Interviewer: The target is a DUF3168 domain-containing protein from Pseudomonadota, and the binder is a minibinder of 68 residues. These are the chains as they stand at the outset.
Target sequence: MESESIVYGNIRDWPSDSAAESRLRRLLNRQVLDTLPSGDAWPFLGREMFSCCQQPGSGLYQTQVIHFGASYQTIEYEWKLWVAEFEALLKRLYWASAVVHLETELNGTHTFRWEAESESGLHSPQDGALRVRCAWEREGGLRG
Starting binder sequence: MEELELEVREPGFSVAVYRDGDYYIIEKLLLGEDVERIRFRVRGSFRVVKRMVRVIVEDLREEVERAR

Predicted starting complex, target first:
Amino acid sequence: MESESIVYGNIRDWPSDSAAESRLRRLLNRQVLDTLPSGDAWPFLGREMFSCCQQPGSGLYQTQVIHFGASYQTIEYEWKLWVAEFEALLKRLYWASAVVHLETELNGTHTFRWEAESESGLHSPQDGALRVRCAWEREGGLRG
Amino acid sequence: MEELELEVREPGFSVAVYRDGDYYIIEKLLLGEDVERIRFRVRGSFRVVKRMVRVIVEDLREEVERAR
């Protein structure tokens, strides 16, 4: 691989006061992720690159955290398009915060952060629009 | 055939990485009253997998601490 760009991070949801609501949000998020194209077609956002708990946890791990990652060839040249697709996905999910790290061989790691701007601190797909605070951080402290 | 490449074990969870052909499989085990297993596939170099494991471990440490 001549030039590898890697993208990885997480999407976090906050626990609800209602265990049933938390379980429903996890299920609905999983259903949305299941609509993504197969990774075999090499889409920007493939179904297989995301982890999501399909069942309610025992109570110990009430917060849903979706982890994801993928390698690309020079994704930095199409970064605006990648971000647009990621934000389109976020509109369809329940979440409170998301972090994306873009790591390239030449430019190190750039960190992008989304935090939901709502009274509850939680984005809901019913909100209709993406209301976020996005903070860009240059080259995060890459630790060996 | 899945070959173990990396494993992190800590109180309350473990994270394992297996290689399966062109894919890596990341397995998260959450060790509450019941064991919950979450497996997913990552296409890419081991480099992206190592970065993901770092993020996963940090997140799981927070969940274990919150549950105490």
How does the starting design sit on the target?

Designer: In the model, its long helix lies over target strands. Binder Val48 meets target Ile6, Gly69 and Ala70, Met52 rests on Phe68 and Gly69, and Val55 reaches Tyr8 and Asn10. Charged residues flank them: binder Arg47 and Arg51 pair with target Glu103, and binder Asp59 and Glu62 with target Arg12. Beside the helix, binder Lys28 hydrogen-bonds to target Ser51 and His67, Phe40 touches Ser51, and Arg43 lies against Trp42. Nobody has measured any of this: the structures and the effects of every mutation alike come from computational prediction, so whether any version really binds is unknown.

Interviewer: Take the middle of the helix first. Following Met52→Val, how does the binder compare with the starting design?

Designer: It is predicted to bind better, so this variant becomes the reference. Met52 lies against target Phe68 and Gly69; the shorter Val52 only grazes them and Tyr8. Contact alone therefore doesn't explain the gain. A smaller side chain may simply suit the space here. Elsewhere, binder Lys28 gains a hydrogen bond to the backbone of target Val65, while Ser45 loses a backbone one to Ser71.

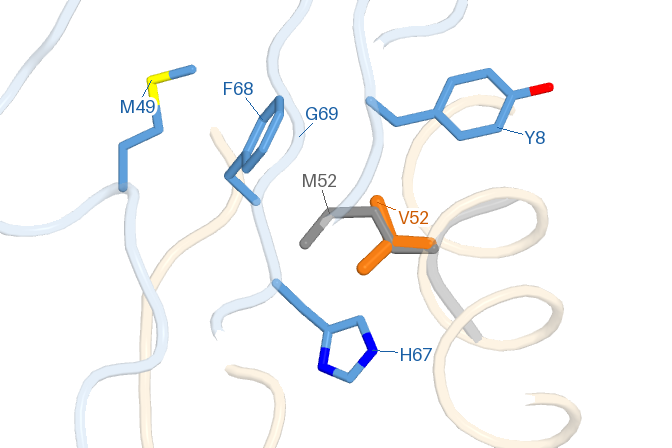
Met52→Val with the old side chain in gray, the new one in orange and target residues Tyr8, Met49, His67, Phe68 and Gly69 in blue. These views use one predicted model apiece and draw its polar contacts as dashes; some don't hold up in repeat predictions, and the text doesn't count them.

Interviewer: Next, Ile56→Val + Arg66→Ala, both further along the helix. Is the pair expected to be affinity-enhancing or affinity-reducing?

Designer: Expected to be neither, so the reference stays. Val56 still covers target His67, as Ile56 does. Ala66 gives up Arg66's hydrogen bond to target Thr63, and binder Tyr23 picks up contact with Trp42. The likely reading is that the Thr63 bond contributes little, though the paired change can't prove it.

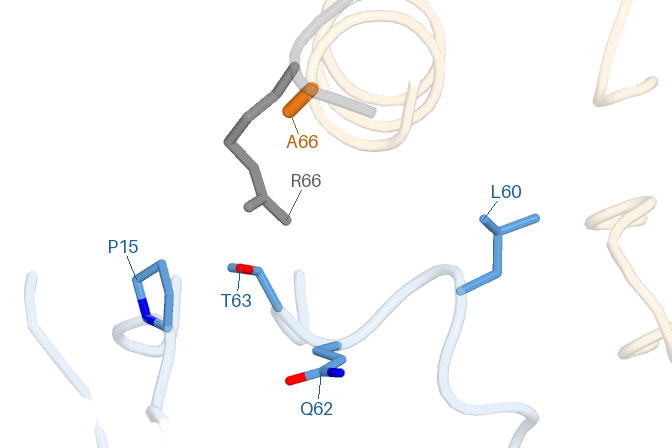
Arg66→Ala, with target residues Pro15, Leu60, Gln62 and Thr63.

Interviewer: Now strand 4: Glu36→Leu + Phe40→His. Hypothetically, does this make the binder better or worse at binding the target?

Designer: Worse, by the model's estimate, and it is not kept. Glu36 forms a salt bridge with target Arg26; Leu36 leans on Gln55 instead. Phe40 covers target Met49, Phe50, Ser51 and His67, whereas His40 keeps only Phe50 and Ser51, adding a hydrogen bond to Ser51. A lost charge pair and a smaller, more polar ring could each contribute; the variant doesn't separate them.

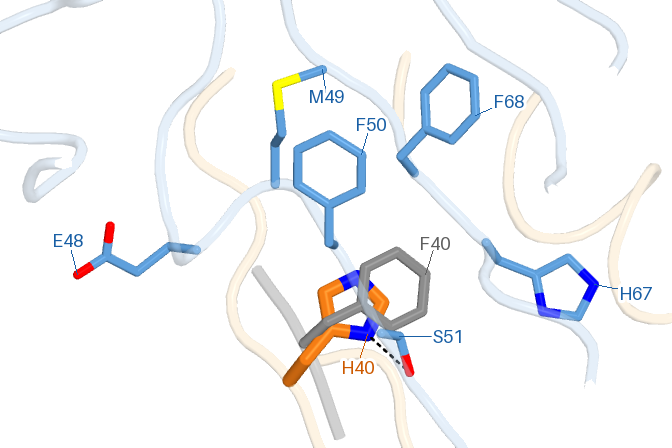
Phe40→His, with target residues Glu48, Met49, Phe50, Ser51, His67 and Phe68.

Interviewer: The same phenylalanine with a helix residue: Phe40→Glu + Glu62→Asn. How does that compare with the reference?

Designer: It is predicted to bind far worse, so the reference holds. Glu40 keeps only Ser51 of Phe40's target contacts, and Asn62 loses the salt bridge to target Arg12. The binder also settles differently, and Lys28 loses its hydrogen bonds to Ser51, His67 and the Val65 backbone. Putting a charge where an aromatic ring covers Met49 and Phe50 is a plausible cause, but Glu62→Asn may share the blame.

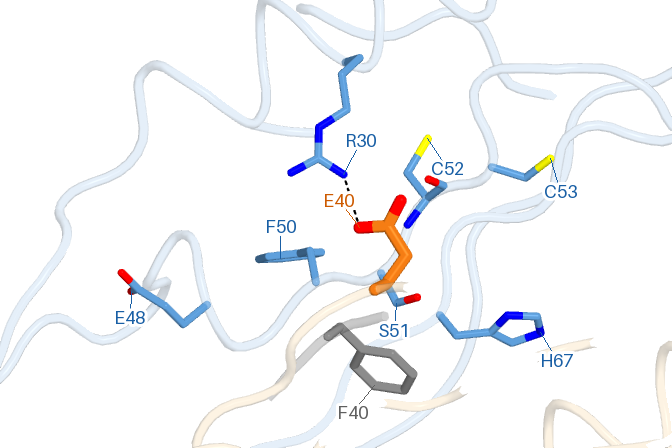
Phe40→Glu, with target residues Arg30, Glu48, Phe50, Ser51, Cys52, Cys53 and His67.

Interviewer: Ile38→Phe, on the same strand. Enhancing or reducing?

Designer: Expected to be reducing, so Ile38 stays. It touches target Ser51, Cys52 and Cys53; Phe38 holds the two cysteines but loses Ser51. The larger ring probably fits this patch less well, even though it is just as greasy.

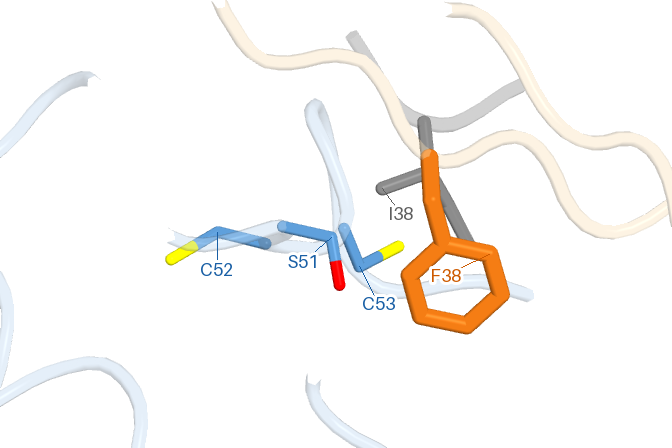
Ile38→Phe, with target residues Ser51, Cys52 and Cys53.

Interviewer: Toward the end of the helix, Glu63→Arg + Arg66→Gln. Would this make the binder better or worse?

Designer: Much worse, in the prediction, and it is set aside. In the reference, Glu63 pairs with target Arg12 and touches Tyr61. Arg63 has neither contact, only a hydrogen bond to the backbone of Thr63, and Gln66 loses Arg66's bond to Thr63. Reversing the charge near Arg12 likely hurts, since like charges repel. Binder Lys28 and Asp59 also lose hydrogen bonds, and the two mutations remain entangled.

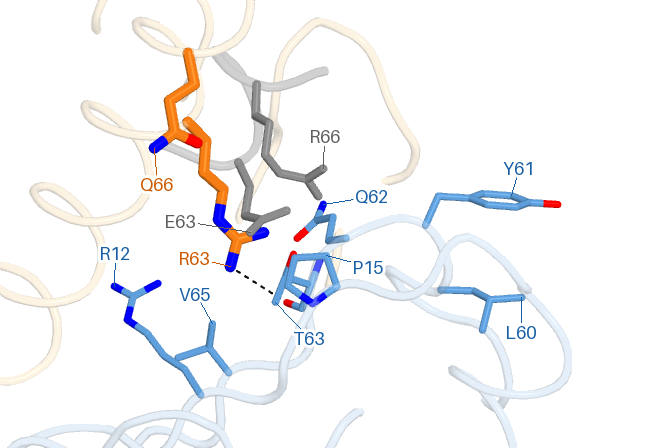
Glu63→Arg + Arg66→Gln, with target residues Arg12, Pro15, Leu60, Tyr61, Gln62, Thr63 and Val65.

Interviewer: Arg43→Ile + Val55→Thr joins a loop residue to a helix one. How does it compare?

Designer: The model has it binding far worse than the reference, which is unchanged. Arg43 lies against target Trp42 and hydrogen-bonds to the Gly39 backbone; Ile43 loses both but keeps a backbone bond to Ser71. Thr55 still touches Tyr8, as Val55 does. Losing Trp42 may matter, but Lys28's hydrogen bonds to the target vanish too, and nothing here isolates either mutation.

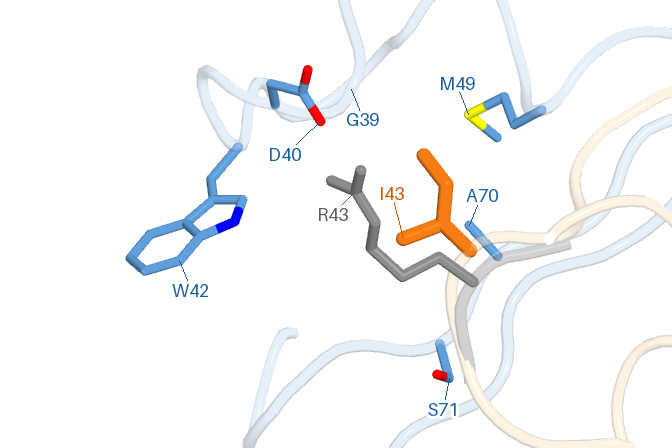
Arg43→Ile, with target residues Gly39, Asp40, Trp42, Met49, Ala70 and Ser71.

Interviewer: Val48→Asn, alone, near the start of the helix. Is it expected to raise affinity or lower it?

Designer: To lower it, by a wide margin, so Val48 stays. It sits on target Ile6, Gly69 and Ala70. Asn48 leaves them all and meets Glu105 instead, and the whole binder shifts. A polar side chain is probably a poor match for a greasy patch built around Ile6.

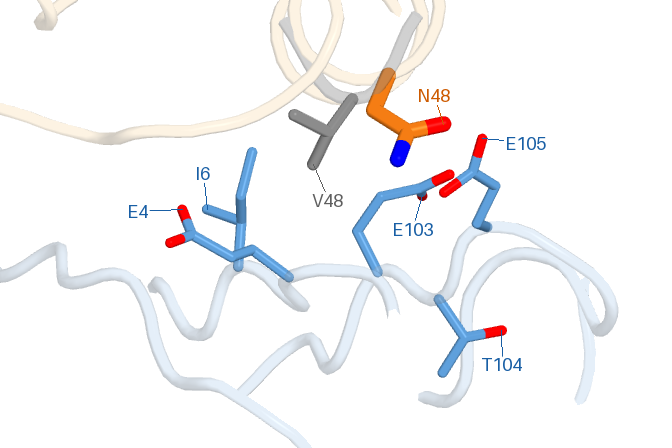
Val48→Asn, with the old binder laid onto the new pose and target residues Glu4, Ile6, Glu103, Thr104 and Glu105.

Interviewer: Back to position 52, now Val52→Tyr. Better or worse?

Designer: Far worse, according to the prediction, so Val52 remains. Yet Tyr52 touches more: it presses on target Tyr8, Phe68 and Gly69 and adds a hydrogen bond to the Gly69 backbone. Meanwhile binder Val48 loses Gly69. The likely lesson is size. Val is predicted to beat Met here, and the still bulkier Tyr fails despite its extra contacts.

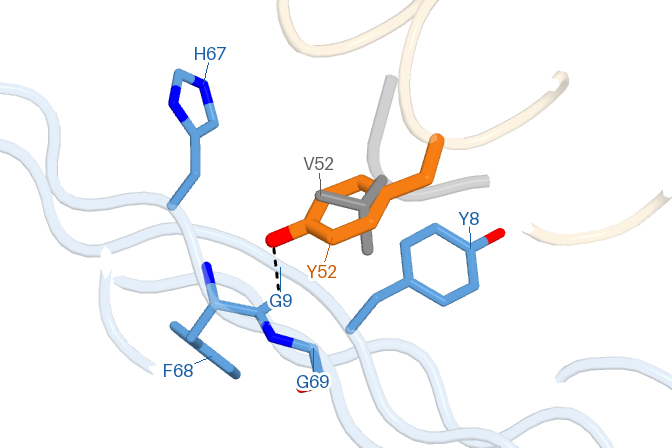
Val52→Tyr, with target residues Tyr8, Gly9, His67, Phe68 and Gly69.

Interviewer: Glu63→Pro, this time with nothing else changed. How does the binder compare with the reference?

Designer: Its predicted binding is worse, and Glu63 is retained. Pro63 has no lasting contact with the target, so the salt bridge to Arg12 and the touch on Tyr61 both go. Neighboring Glu62 loses its own salt bridge to Arg12. Proline fits poorly within a helix, which may explain why the neighbor suffers as well.

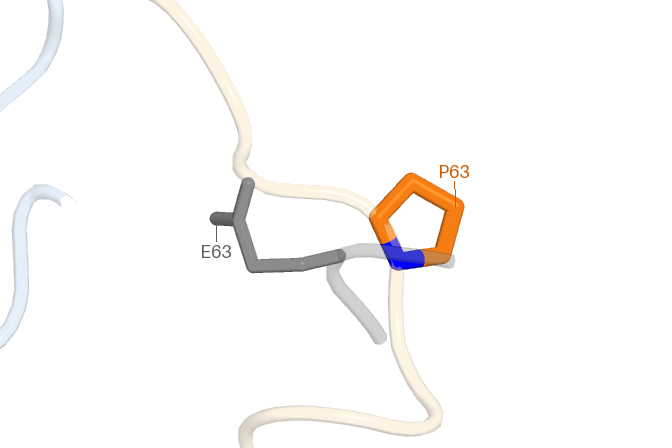
Glu63→Pro, with the old binder laid onto the new pose and no target residue close enough to be drawn.

Interviewer: And Glu63→Asp + Arg66→Tyr?

Designer: Expected to be affinity-reducing, so neither mutation is kept. Asp63 holds the salt bridge to target Arg12 but swaps Tyr61 for Gln62. Tyr66 loses the hydrogen bond to Thr63, and binder Glu62 loses its link to Arg12. Asp's shorter reach may cost the contact with Tyr61, though Tyr66 could be responsible for part of the drop.

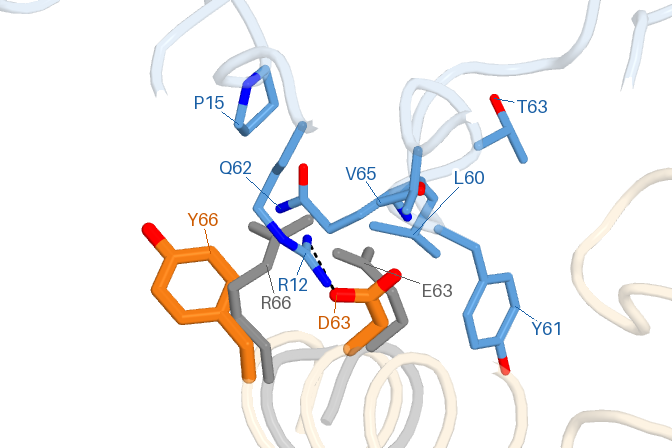
Glu63→Asp + Arg66→Tyr, with target residues Arg12, Pro15, Leu60, Tyr61, Gln62, Thr63 and Val65.

Interviewer: Arg41→Gln + Glu63→Leu pairs a strand 4 residue with that same helix position. Hypothetically, does it help or hurt?

Designer: It helps, in the model's view, and this variant becomes the new reference. Gln41 keeps what Arg41 has, a backbone pairing with target Glu48 and contact with its side chain. Leu63 gives up the salt bridge to Arg12 but spreads over Tyr61, Thr63 and Val65. That greasy contact plausibly outweighs the lost charge pair, although the two mutations are never tested apart.

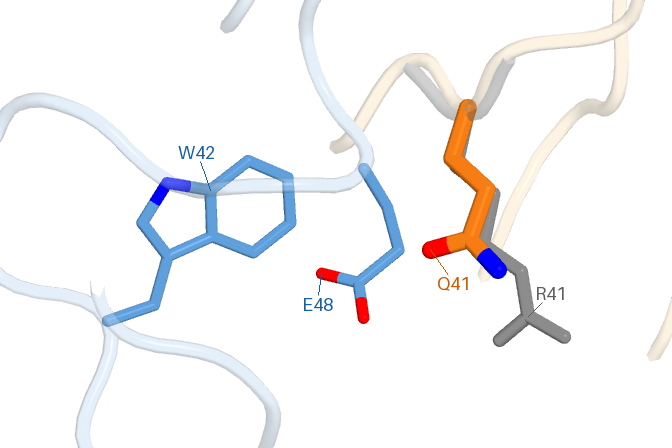
Arg41→Gln, with target residues Trp42 and Glu48.

Interviewer: Lys28 keeps coming up. What about Lys28→Leu by itself?

Designer: This variant is predicted to bind far worse than the reference, so Lys28 stays. It hydrogen-bonds to target Ser51, His67 and the Val65 backbone; Leu28 merely brushes His67. Leucine's side chain cannot hydrogen-bond, which probably accounts for much of the loss. Binder Asp59 and Glu62 also lose contacts, with His67 and Arg12 among the partners.

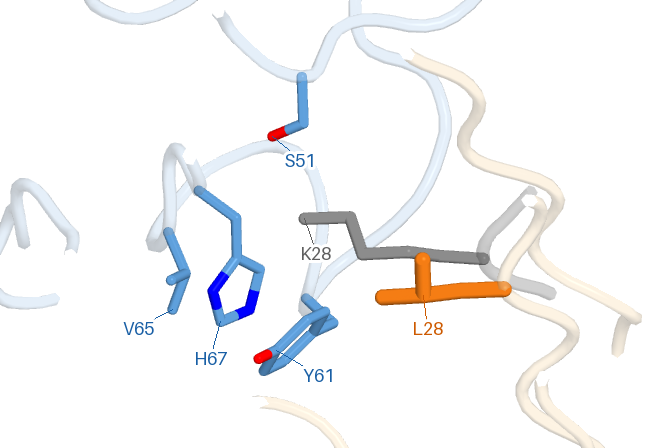
Lys28→Leu, with target residues Ser51, Tyr61, Val65 and His67.

Interviewer: Then Asp59→Thr, on the helix. Enhancing or reducing?

Designer: Expected to be strongly reducing, so Asp59 is kept. It forms a salt bridge with target Arg12 and hydrogen bonds to Asn10 and His67. Thr59 still touches Val65 and His67 and hydrogen-bonds to Arg12, but it has no charge to offer that arginine. This is the likeliest reason for the drop.

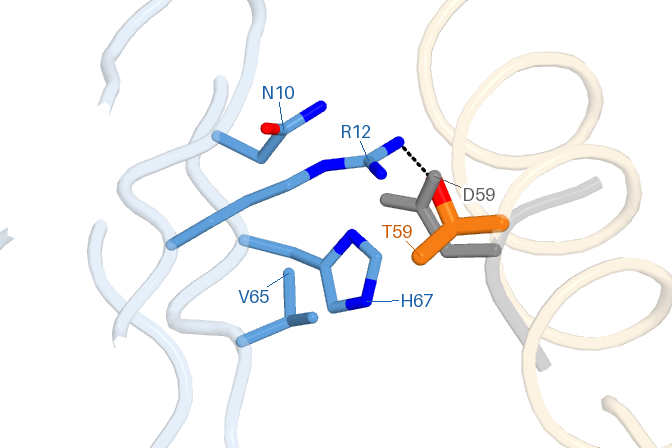
Asp59→Thr, with target residues Asn10, Arg12, Val65 and His67.

Interviewer: Ser45→Arg + Val55→Phe puts larger side chains at both positions. Better or worse?

Designer: Much worse, by prediction, and the reference stands. Phe55 reaches target Tyr8, Gly9, Asn10, His67 and His101, where Val55 touches only Tyr8. But Arg45 loses Ser45's hydrogen bonds to Glu4, binder Arg47 loses Ile6, and Val48 loses Gly69 and Ala70. The added bulk may disturb the neighbors; which mutation does so is unclear.

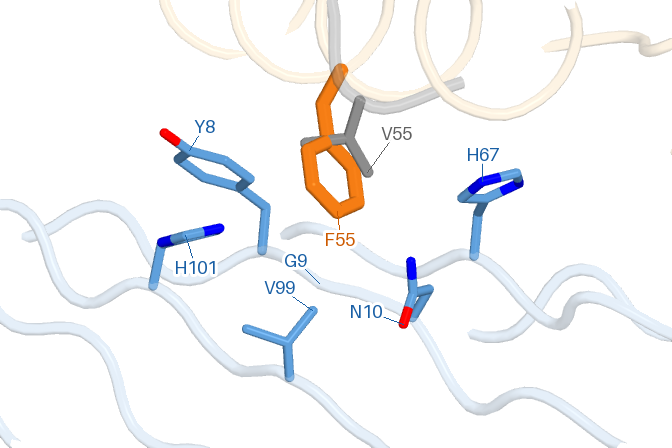
Val55→Phe, with target residues Tyr8, Gly9, Asn10, His67, Val99 and His101.

Interviewer: Arg43 again, now on its own: Arg43→Ser. How does it compare?

Designer: It comes out worse than the reference in predicted binding, so Arg43 stays. Ser43 keeps the backbone pairing with target Ser71 but loses Trp42, probably because it is too short to cover that ring. Binder Leu30 and Leu63 also lose their contact with Tyr61.

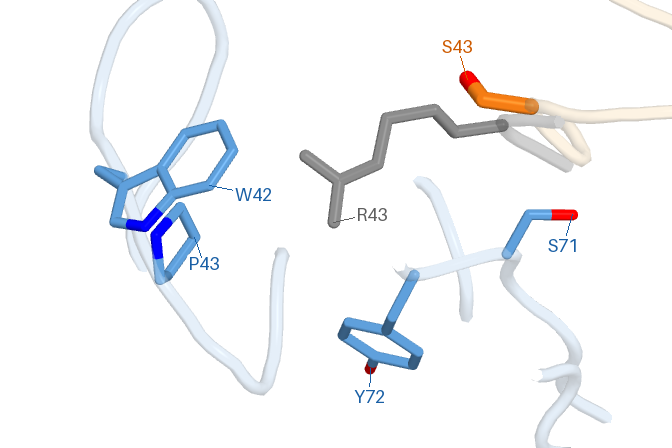
Arg43→Ser, with target residues Trp42, Pro43, Ser71 and Tyr72.

Interviewer: And Arg43→Glu, which keeps a long side chain but flips the charge?

Designer: Also expected to be affinity-reducing, and not carried forward. Glu43 loses Trp42 and the backbone pairing with Ser71, leaving only faint contact with Ala70 and Ser71. As with serine, the missing cover on Trp42 is the likely cost.

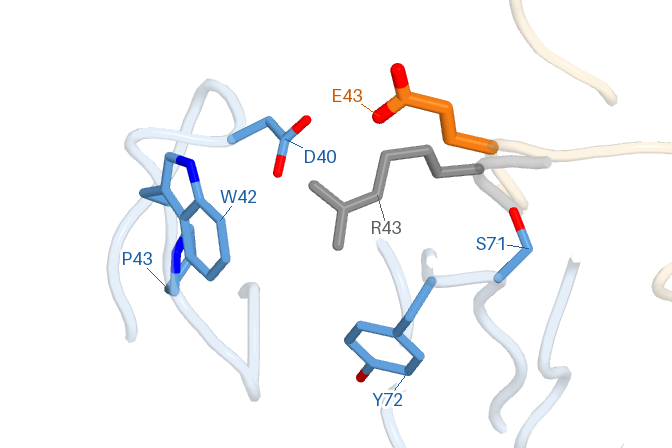
Arg43→Glu, with target residues Asp40, Trp42, Pro43, Ser71 and Tyr72.

Interviewer: Where does that leave the best design?

Designer: With the reference that carries Met52→Val, Arg41→Gln and Glu63→Leu. It is predicted to bind far better than the starting design, and the model is confident in how it sits.
Final binder sequence: MEELELEVREPGFSVAVYRDGDYYIIEKLLLGEDVERIRFQVRGSFRVVKRVVRVIVEDLRELVERAR

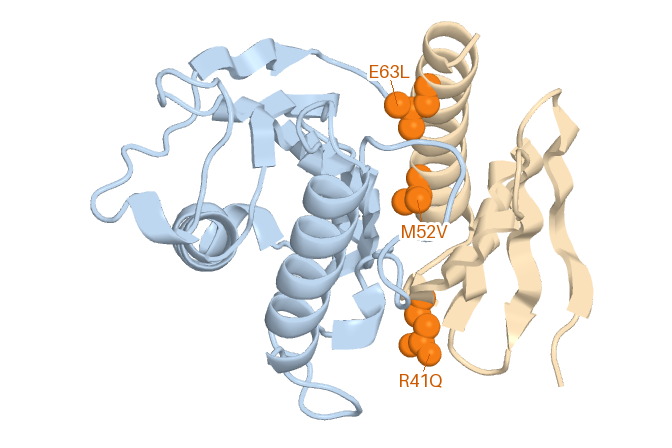
The whole final complex, with the target in pale blue, the binder in pale orange and the side chains that differ from the start as orange spheres.

Interviewer: So what does this target want from a binder?

Designer: The predictions favor a helix with a small, greasy face. Position 48 wants valine against target Ile6, Gly69 and Ala70, not polar asparagine. Position 52 favors valine over methionine, and tyrosine is far too much. At position 63, leucine over Tyr61, Thr63 and Val65 looks best, with the caveat that it arrives alongside Arg41→Gln; proline is one to avoid.

Around that face, specific polar partners matter. Asp59 should keep its charge for target Arg12, and Lys28 its hydrogen bonds to Ser51, His67 and the Val65 backbone. Arg43 should stay over Trp42, since serine and glutamate each fall short alone, and isoleucine does so in a pair.

On strand 4, the predictions favor isoleucine at 38 over phenylalanine, and phenylalanine at 40 over histidine or glutamate, though both of those are tested only in pairs. Positions 45 and 55 are less settled, because their mutations always come with another. Arg47 and Arg51 pair with target acids but are never varied, so their importance is only presumed. Positions 56 and 66 seem more forgiving, at least for Ile56→Val + Arg66→Ala. The broader lesson is that more contact isn't automatically better: Tyr52 gains contacts and is still predicted to bind far worse.